Designing a minibinder against a hydrogenase expression/formation protein

The target, a hydrogenase expression/formation protein from Pseudomonadota: MIETTEAHAPLVQRLAREFGATWVDETSVADWSAGGGDRVVLLAGDPVRFPEGVDVAAVLPELMKSFPNRFRIAVVPRDSEDAVAKRYGSQRWPTLLFFRDGQYVTAIAGMQDWDVYLSGVAAALAMPPSRPPTIGIPVVSQTGGSSCH

The starting binder: SLERIERQIKRLKRAIKSAEEARGGFASSRSRKNLISALEDRIEEHRRVYEEEKRSGRGRRRR

Predicted starting complex, target first:
Amino acid sequence: MIETTEAHAPLVQRLAREFGATWVDETSVADWSAGGGDRVVLLAGDPVRFPEGVDVAAVLPELMKSFPNRFRIAVVPRDSEDAVAKRYGSQRWPTLLFFRDGQYVTAIAGMQDWDVYLSGVAAALAMPPSRPPTIGIPVVSQTGGSSCH
Amino acid sequence: SLERIERQIKRLKRAIKSAEEARGGFASSRSRKNLISALEDRIEEHRRVYEEEKRSGRGRRRR
């Protein structure tokens, strides 16, 4: 995993340096998410186009303290974020992706008020896994290829 | 744009008010203060960007 200086804002890098975030990319995120318990990936986005991604990175440590030992976090190098987002149907920046035991649970998009984060995270930690949204699949009629059987 | 930056600042101010008014959900009063301080720092950074864009004329108004 990448643990050195990256093209992310300093506050995102701080999550890995100081708060135990793991760097994951499109090839490692699935295995990381399967490492046990609840796991959260921050997709911060381009800090110029989506400056609120850095705002979410600033909030995340306090959110972790409000749910002590309830979830682990990962961050994604900028050049891998689009691939991870596509894999999990994420079309908004920034986004927190929630996983449990390797399965997608839900996402919290955008910079939110504190009470929305508290209730949203509590709900995410309690809800069952679900299927991520599907992006870019032309579902016109009888789609035969996208089902998992 | 200057309007987008203003919206981000307003959103962060609302988040600060939410944190100040929260009846629980913080690990401690220090955690509440840490969050509010972090959000205030983010507002100041957005203000800095706002002034830079205003000076460069990107938010052009009547110069």
């Amino acid at each position: 995993m990448i643990e050195t200086t990256e093209a992310h804002a300093p506050l995102v890098q701080r999550l890995a340096r100081e708060f135990g975030a793991t760097w994951v990319d499109e090839t490692s995120v699935a295995d990381w998410s399967a490492g046990g318990g609840d796991r959260v990936v921050l997709l911060a986005g381009d800090p110029v186009r989506f400056p609120e991604g850095v705002d979410v990175a600033a909030v995340l440590p306090e959110l972790m303290k409000s749910f002590p030992n309830r979830f682990r976090i990962a961050v994604v190098p900028r050049d891998s974020e689009d691939a991870v987002a596509k894999r999990y149907g994420s079309q908004r920046w920034p986004t927190l992706l929630f996983f449990r035991d390797g399965q997608y649970v839900t996402a919290i998009a955008g910079m939110q008020d504190w009470d929305v984060y508290l209730s949203g995270v509590a709900a995410a930690l309690a809800m069952p896994p679900s299927r991520p949204p599907t992006i870019g699949i032309p579902v016109v009629s009888q789609t035969g290829g996208s089902s998992c059987h | 744009s200057l309007e987008r930056i203003e919206r981000q600042i307003k959103r962060l101010k609302r988040a600060i008010k939410s944190a100040e008014e929260a009846r629980g959900g913080f690990a401690s009063s220090r955690s509440r203060k840490n969050l509010i301080s972090a959000l205030e720092d983010r507002i100041e950074e957005h203000r800095r960007v706002y002034e830079e864009e205003k000076r460069s004329g990107r938010g052009r108004r009547r110069r």

Nothing here was measured experimentally; all structures and binding effects are computational predictions.

The first design is Ala15→Ile + Ala22→Met + Arg30→Gln, and its predicted binding surpasses that of the starting binder. Ala15, in the first helix, and Ala22, in the following loop, only graze the target's loop around Asp113 and adjoining Trp114. Ile15 now rests against target Asp113, and Met22 against Trp114 and Asp115, while position 30 makes no lasting contact either way. The binder's Gly25 gains a backbone hydrogen bond to Trp114 and its Leu39 meets Val59, although its Ser18 loses hydrogen bonds. The larger hydrophobic side chains probably fill space that alanine left empty, but no single edit can be credited. All three are kept, and this design becomes the reference, the best so far, on which further edits are made.

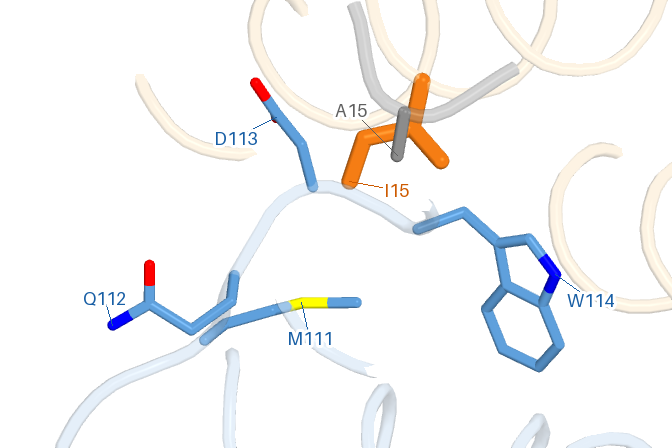
Ala15→Ile beside target Met111, Gln112, Asp113 and Trp114, with the old side chain gray, the new one orange and target residues blue. Only one of the repeated predictions is pictured each time, with dashes for its possible hydrogen bonds; the text goes by what most predictions agree on, which may be fewer bonds.

Gln8→Arg, in the first helix, gives a better predicted binder than the reference. The glutamine lies against target Glu52 and hydrogen-bonds to Asp55. Arginine gives up that bond but forms a salt bridge with Glu52 and packs against Pro51 as well, and the binder's Ile15 now reaches Met111. A long, positive side chain seems well suited to this acidic stretch. The edit is carried into the reference.

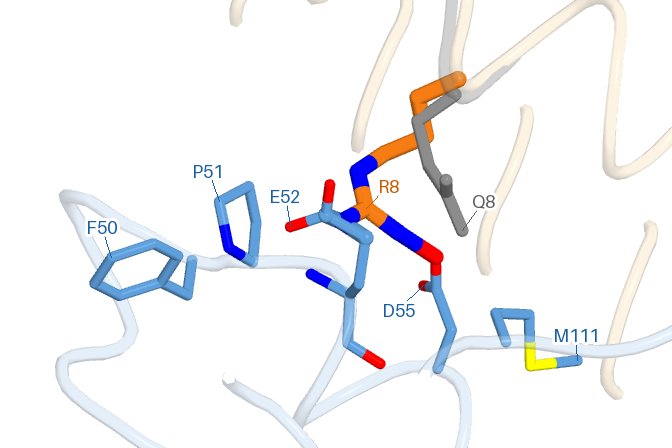
Gln8→Arg with target Pro51, Glu52 and Asp55.

With Met22→Arg + Leu35→Arg + Leu39→Ile, predicted binding is impaired. Leu35, in the second helix, normally sits against target Val59, Glu62 and Trp114. In a shifted pose, both new arginines form salt bridges with Glu62 and neither retains its predecessor's contact with Trp114, while Arg35 also comes close to the like-charged Lys65. Ile39 still touches Val59. The new ion pairs apparently do not repay the lost hydrophobic packing, and the reference stands.

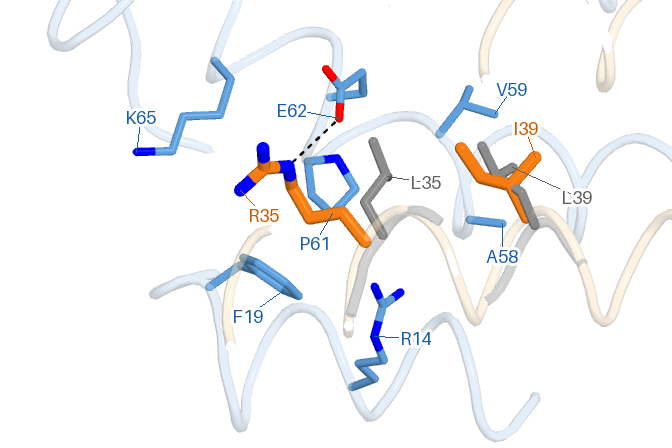
Leu35→Arg and Leu39→Ile, with the old binder laid onto the new pose, near target Phe19, Val59, Glu62 and Lys65.

Computed binding by Leu12→Ile + Leu35→Gln + Leu39→Val trails the reference by a wide margin. The binder adopts a different pose. Position 12, in the first helix, leaves target Met111 for Ala58 and Val59, Gln35 only brushes Glu62 and Lys65, and Val39 meets Ala58 instead of Val59. Two of these edits look conservative, but β-branching changes a side chain's shape and reach, and together the leucines may set how the helices sit on the target.

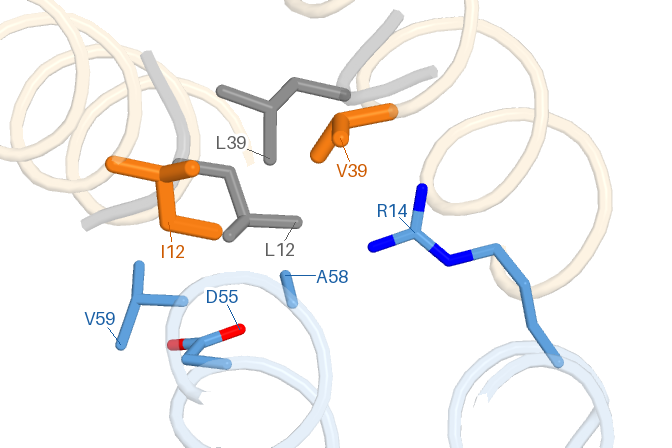
Leu12→Ile and Leu39→Val, with the old binder laid onto the new pose, near target Asp55, Ala58 and Val59.

Glu40→Lys is predicted to bind about as well as the reference. Neither side chain at this second-helix position holds a contact with the target, which probably explains why even a charge reversal goes unnoticed. The edit is not kept.

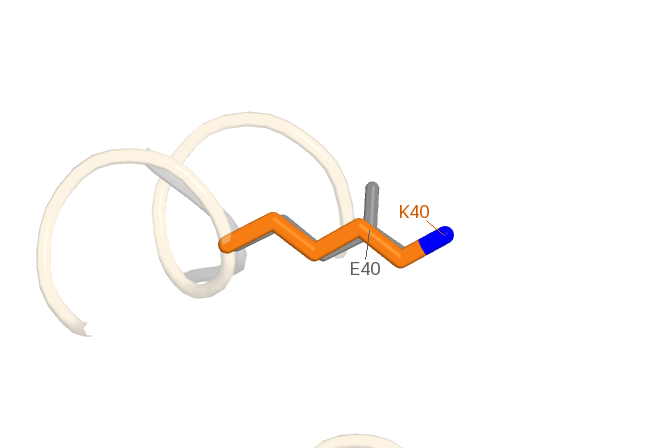
Glu40→Lys, with no target residue close enough to draw.

For Ser56→Thr, modelled binding is essentially unchanged. The residue lies far along the second helix and stays clear of the target with or without the extra methyl group. The reference retains serine.

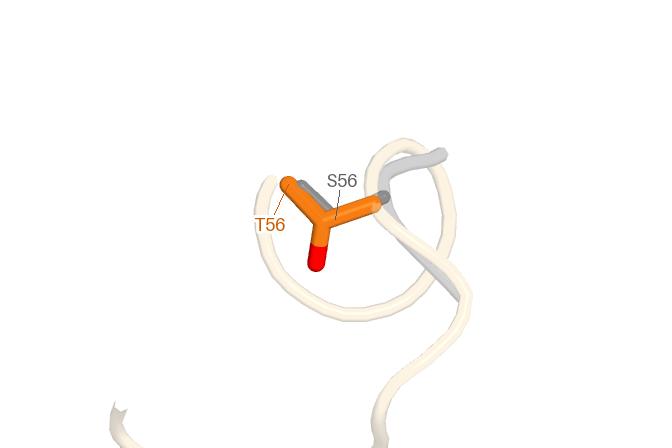
Ser56→Thr, with no target residue within drawing range.

Predicted binding by Lys10→Arg resembles that of the reference. Although it sits between interface residues of the first helix, position 10 engages the target with neither side chain, so the guanidinium group has no evident partner. Lysine stays.

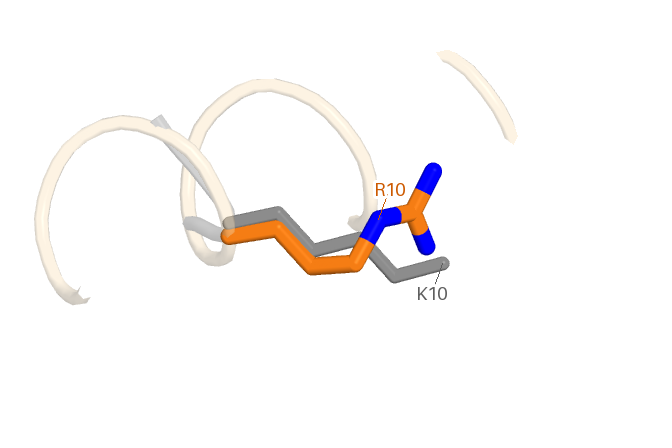
Lys10→Arg, with no target residue near enough to show.

Leu12→Met + Asn34→Lys + Leu39→Asp makes a far worse predicted binder than the reference. No reliable pose emerges, so only the former contacts can be described: Leu12 on target Asp55 and Met111, Asn34 on Glu62, and Leu39 on Val59. A carboxylate facing a valine on an already acidic surface is a plausible culprit, though the edits are not separated.

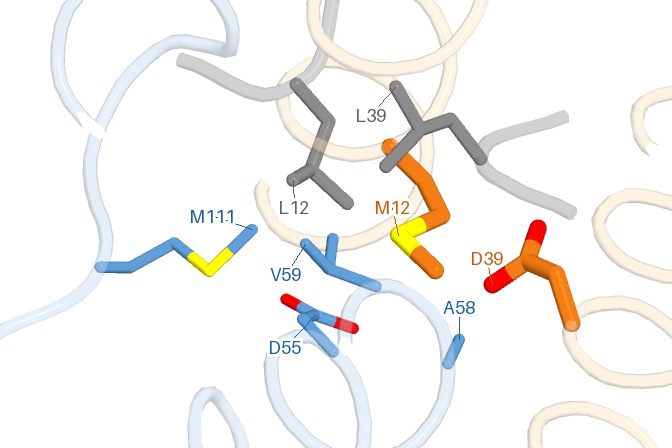
Leu12→Met and Leu39→Asp with target Asp55, Ala58, Val59 and Met111.

With Leu35→Trp + Arg42→Ile + His46→Val, expected binding is severely impaired. In the reference, Arg42 and His46 reach from successive turns of the second helix to target Asp55, making a salt bridge and a hydrogen bond respectively. Ile42 hardly reaches that aspartate, Val46 has no stable contact, and Trp35 leaves Val59 and Trp114. The pose shifts, and the bridge from the binder's Arg8 to Glu52 breaks too. Stripping Asp55 of these polar partners is likely to be part of the cost.

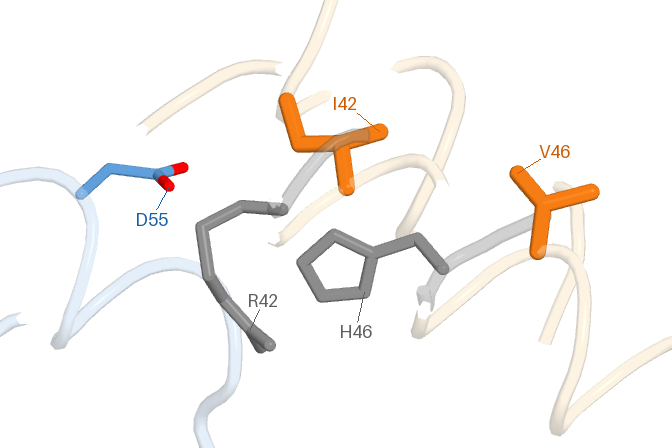
Arg42→Ile and His46→Val, with the old binder laid onto the new pose, beside target Asp55.

Modelled binding by Leu12→Met + Leu35→Lys + Arg42→Lys falls far below the reference, and the binder cannot be placed with confidence. These edits disturb the packing on target Met111, the contact with Val59 and Trp114, and the pairing with Asp55 all at once. Without a dependable pose, the loss cannot be divided among them.

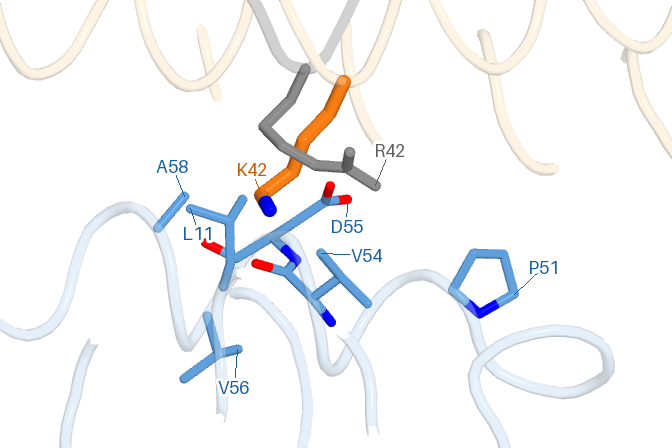
Arg42→Lys, with the variant laid onto the earlier pose, near target Val54, Asp55 and Ala58.

Arg42→Phe alone yields a much poorer predicted binder than the reference, again with no trustworthy pose. Arginine runs along target Val54, Asp55 and Ala58 and pairs with the Asp55 carboxylate. A phenyl ring offers neither charge nor hydrogen bonds, so it would presumably crowd that carboxylate without satisfying it.

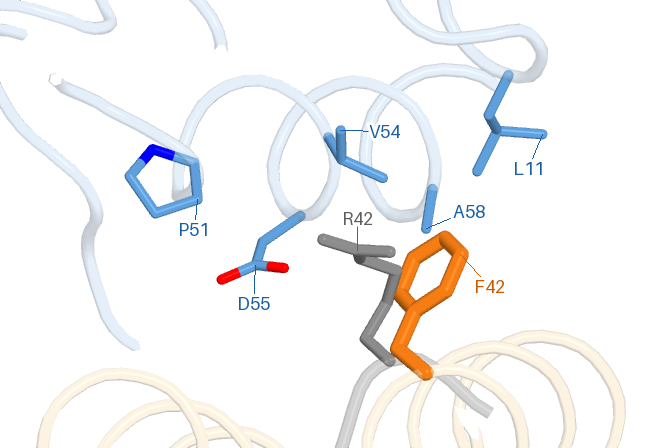
Arg42→Phe with target Val54, Asp55 and Ala58.

With Arg42→Lys, predicted binding is greatly weakened. Lysine keeps the salt bridge to target Asp55, but trades the packing on Val54 and Ala58 for Leu11. Farther away, the binder's Leu12 leaves Met111, Ile15 leaves Asp113, and Gly25 loses its bond to Trp114. Charge alone is evidently insufficient, and arginine's reach and flat, hydrogen-bonding guanidinium group may help seat the whole binder.

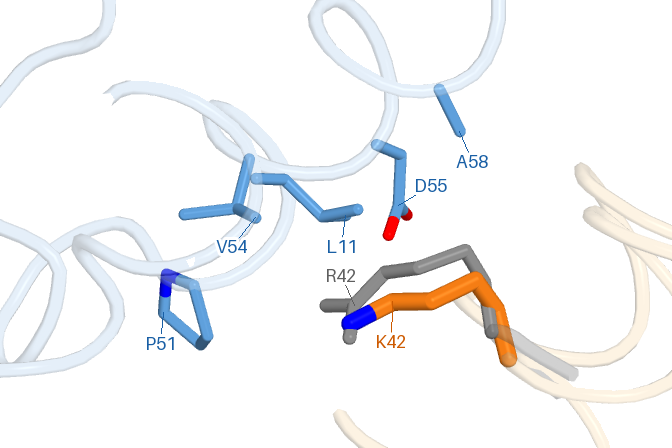
Arg42→Lys with target Leu11, Val54, Asp55 and Ala58.

Computed binding by Met22→Phe + Leu35→Phe + Arg42→Lys lags far behind the reference. Both phenylalanines preserve the earlier contacts, and Phe22 adds target Leu118. Lys42 bridges to Asp55 but misses Val54, and the bond from the binder's Gly25 to Trp114 disappears again. Since the lysine is so costly alone, we learn only that the aromatic residues fail to rescue it.

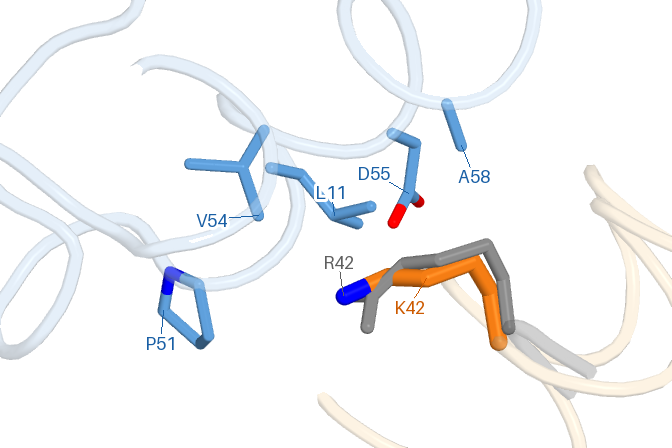
Arg42→Lys in this combination, with target Leu11, Asp55 and Ala58.

Arg8→Ile + Gly25→Tyr + Asn34→Thr is expected to be a worse binder than the reference. Ile8 still lies against target Pro51 and Glu52 but cannot form the salt bridge. In the loop, Tyr25 reaches Leu118 while losing glycine's backbone bond to Trp114, and the binder's Met22 and Ala27 let go of Trp114 and Lys65. Thr34 keeps the contact with Glu62. Both the missing charge and a loop deprived of glycine's flexibility could contribute.

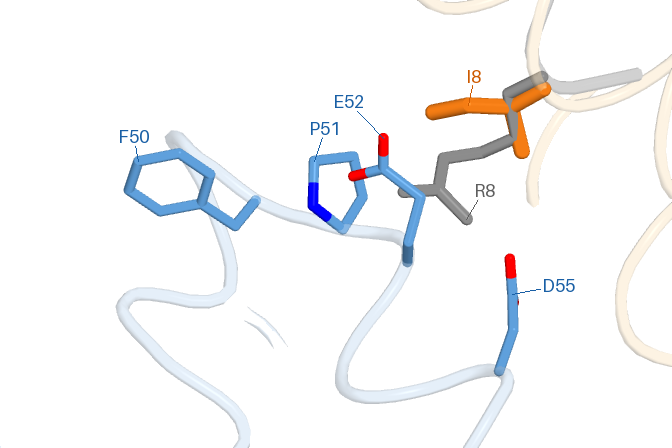
Arg8→Ile with target Pro51, Glu52 and Asp55.

For Leu12→Gly + Ile15→Phe + Arg42→Phe, predicted binding deteriorates sharply and no convincing pose is found. Glycine removes the side chain that rested on target Asp55 and Met111 and tends to destabilize a helix. Phe42 already causes a large loss by itself, however, so little can be said about the other edits.

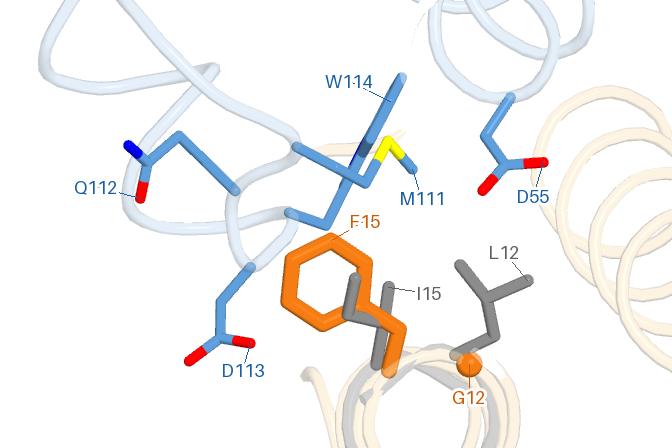
Leu12→Gly and Ile15→Phe, with the variant laid onto the earlier pose, near target Asp55, Met111, Asp113 and Trp114.

Modelled binding by Leu12→Pro + Ile15→Phe + Met22→Gln is far below that of the reference. Phe15 spreads over target Val59, the stretch from Met111 to Trp114, and Tyr117, while Gln22 keeps methionine's contacts and adds Leu118. Pro12, however, loses Met111 and scarcely meets Asp55, and the binder's Arg8 no longer packs on Glu52. Proline within the first helix is the natural suspect, and broader contact elsewhere does not compensate.

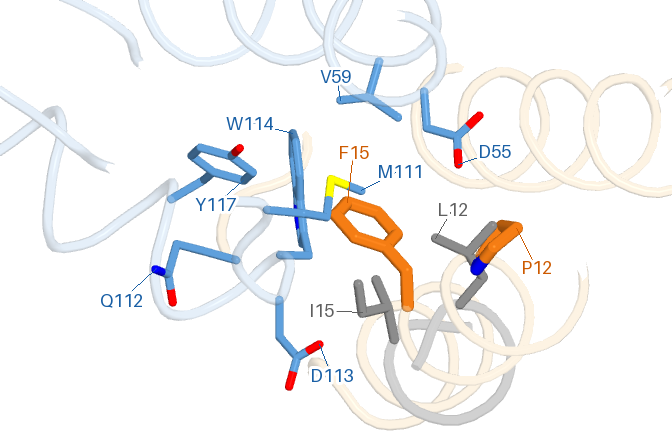
Leu12→Pro and Ile15→Phe with target Asp55, Val59, Met111, Trp114 and Tyr117.

Leu12→Arg gives a far weaker predicted binder than the reference, with no pose that can be trusted. Nearby target Asp55 might seem to invite a positive charge, but it is already served by the binder's Arg42 and His46. The space between Asp55 and Met111 probably calls for the compact, nonpolar shape of leucine.

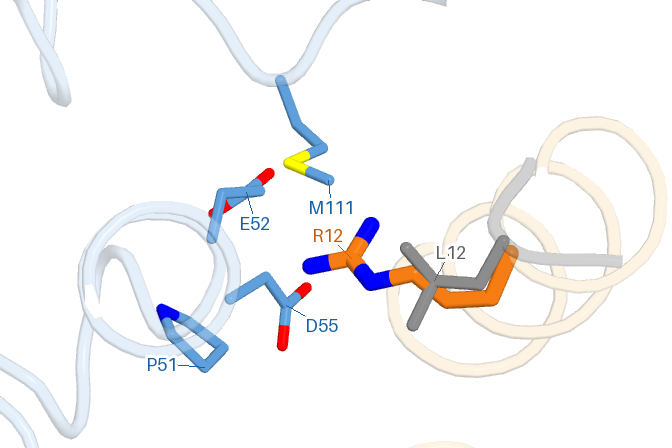
Leu12→Arg, with the variant laid onto the earlier pose, near target Glu52, Asp55 and Met111.

With Arg42→Asn, computed binding is impaired. Asparagine hydrogen-bonds to target Asp55 and the backbone of Val54, but lacks arginine's salt bridge and packing, and the binder's Leu39 moves from Val59 to Asp55 and Met111. The loss is smaller than with lysine or phenylalanine, which suggests that well-placed hydrogen bonds matter more here than charge by itself.

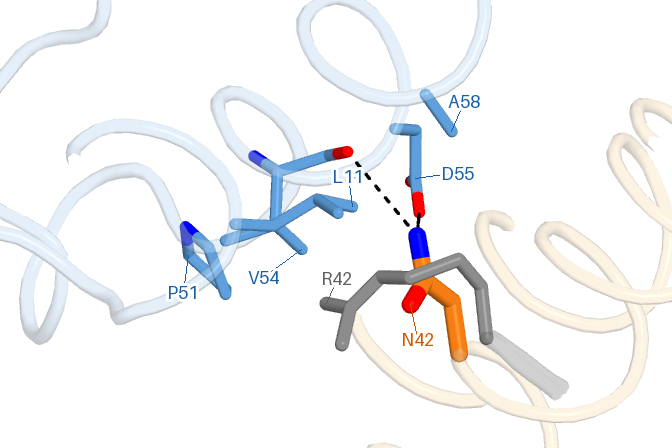
Arg42→Asn with target Val54, Asp55 and Ala58.

Predicted binding by Leu35→Gln falls well short of the reference, a large loss. Glutamine abandons target Val59 and Trp114 for Pro61 and Glu62. The binder's Leu12 and Ile15 also leave Met111, and its Met22 leaves Trp114. Leucine thus appears to anchor a hydrophobic cluster. Arg35 also left this patch in a design that suffered less, perhaps cushioned by its salt bridges.

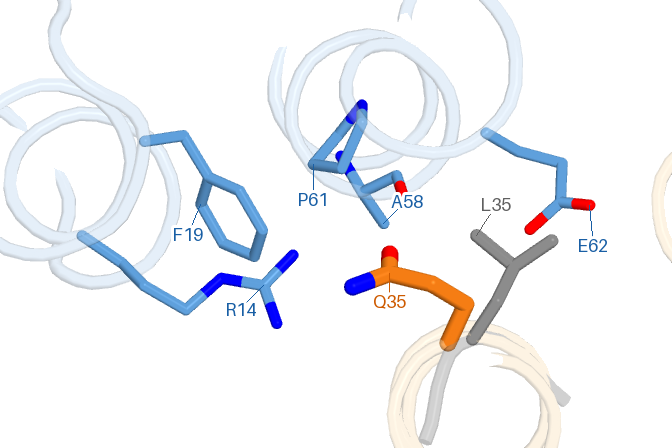
Leu35→Gln, with the old binder laid onto the new pose, near target Pro61 and Glu62.

The best design overall is therefore the reference carrying Gln8→Arg + Ala15→Ile + Ala22→Met + Arg30→Gln. It is predicted to bind far better than the starting binder, with a confidently modelled interface.

Its sequence: SLERIERRIKRLKRIIKSAEEMRGGFASSQSRKNLISALEDRIEEHRRVYEEEKRSGRGRRRR

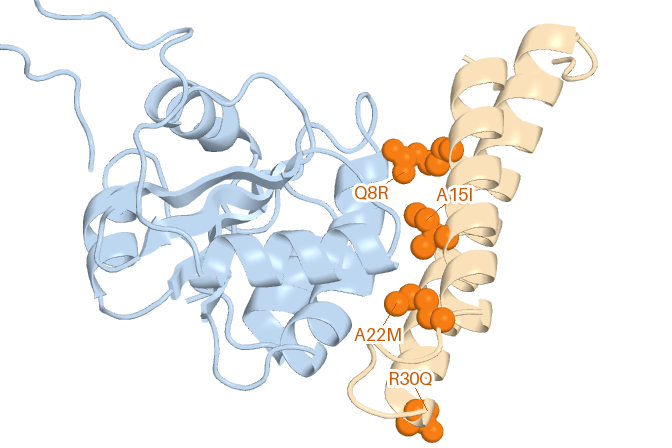
The whole final complex, with the target pale blue, the binder pale orange and side chains that differ from the start as orange spheres.

For this target, the predictions favor a hydrophobic center bordered by well-fitted polar contacts. On the acidic side, they favor arginine at binder position 8, paired with target Glu52, and especially at position 42, which shares Asp55 with the binder's His46. In the center, they favor leucine at 12 against target Met111 and at 35 against Val59 and Trp114. Leu39, Ile15 and Met22 extend the binder's packing, and Gly25 supplies a backbone bond to Trp114, although these residues were only changed in combinations. The tested edits at binder positions 10, 40 and 56 make little difference. The predictions argue against charged or polar replacements for the central leucines, against helix-breaking residues at 12, and against treating lysine as a stand-in for Arg42.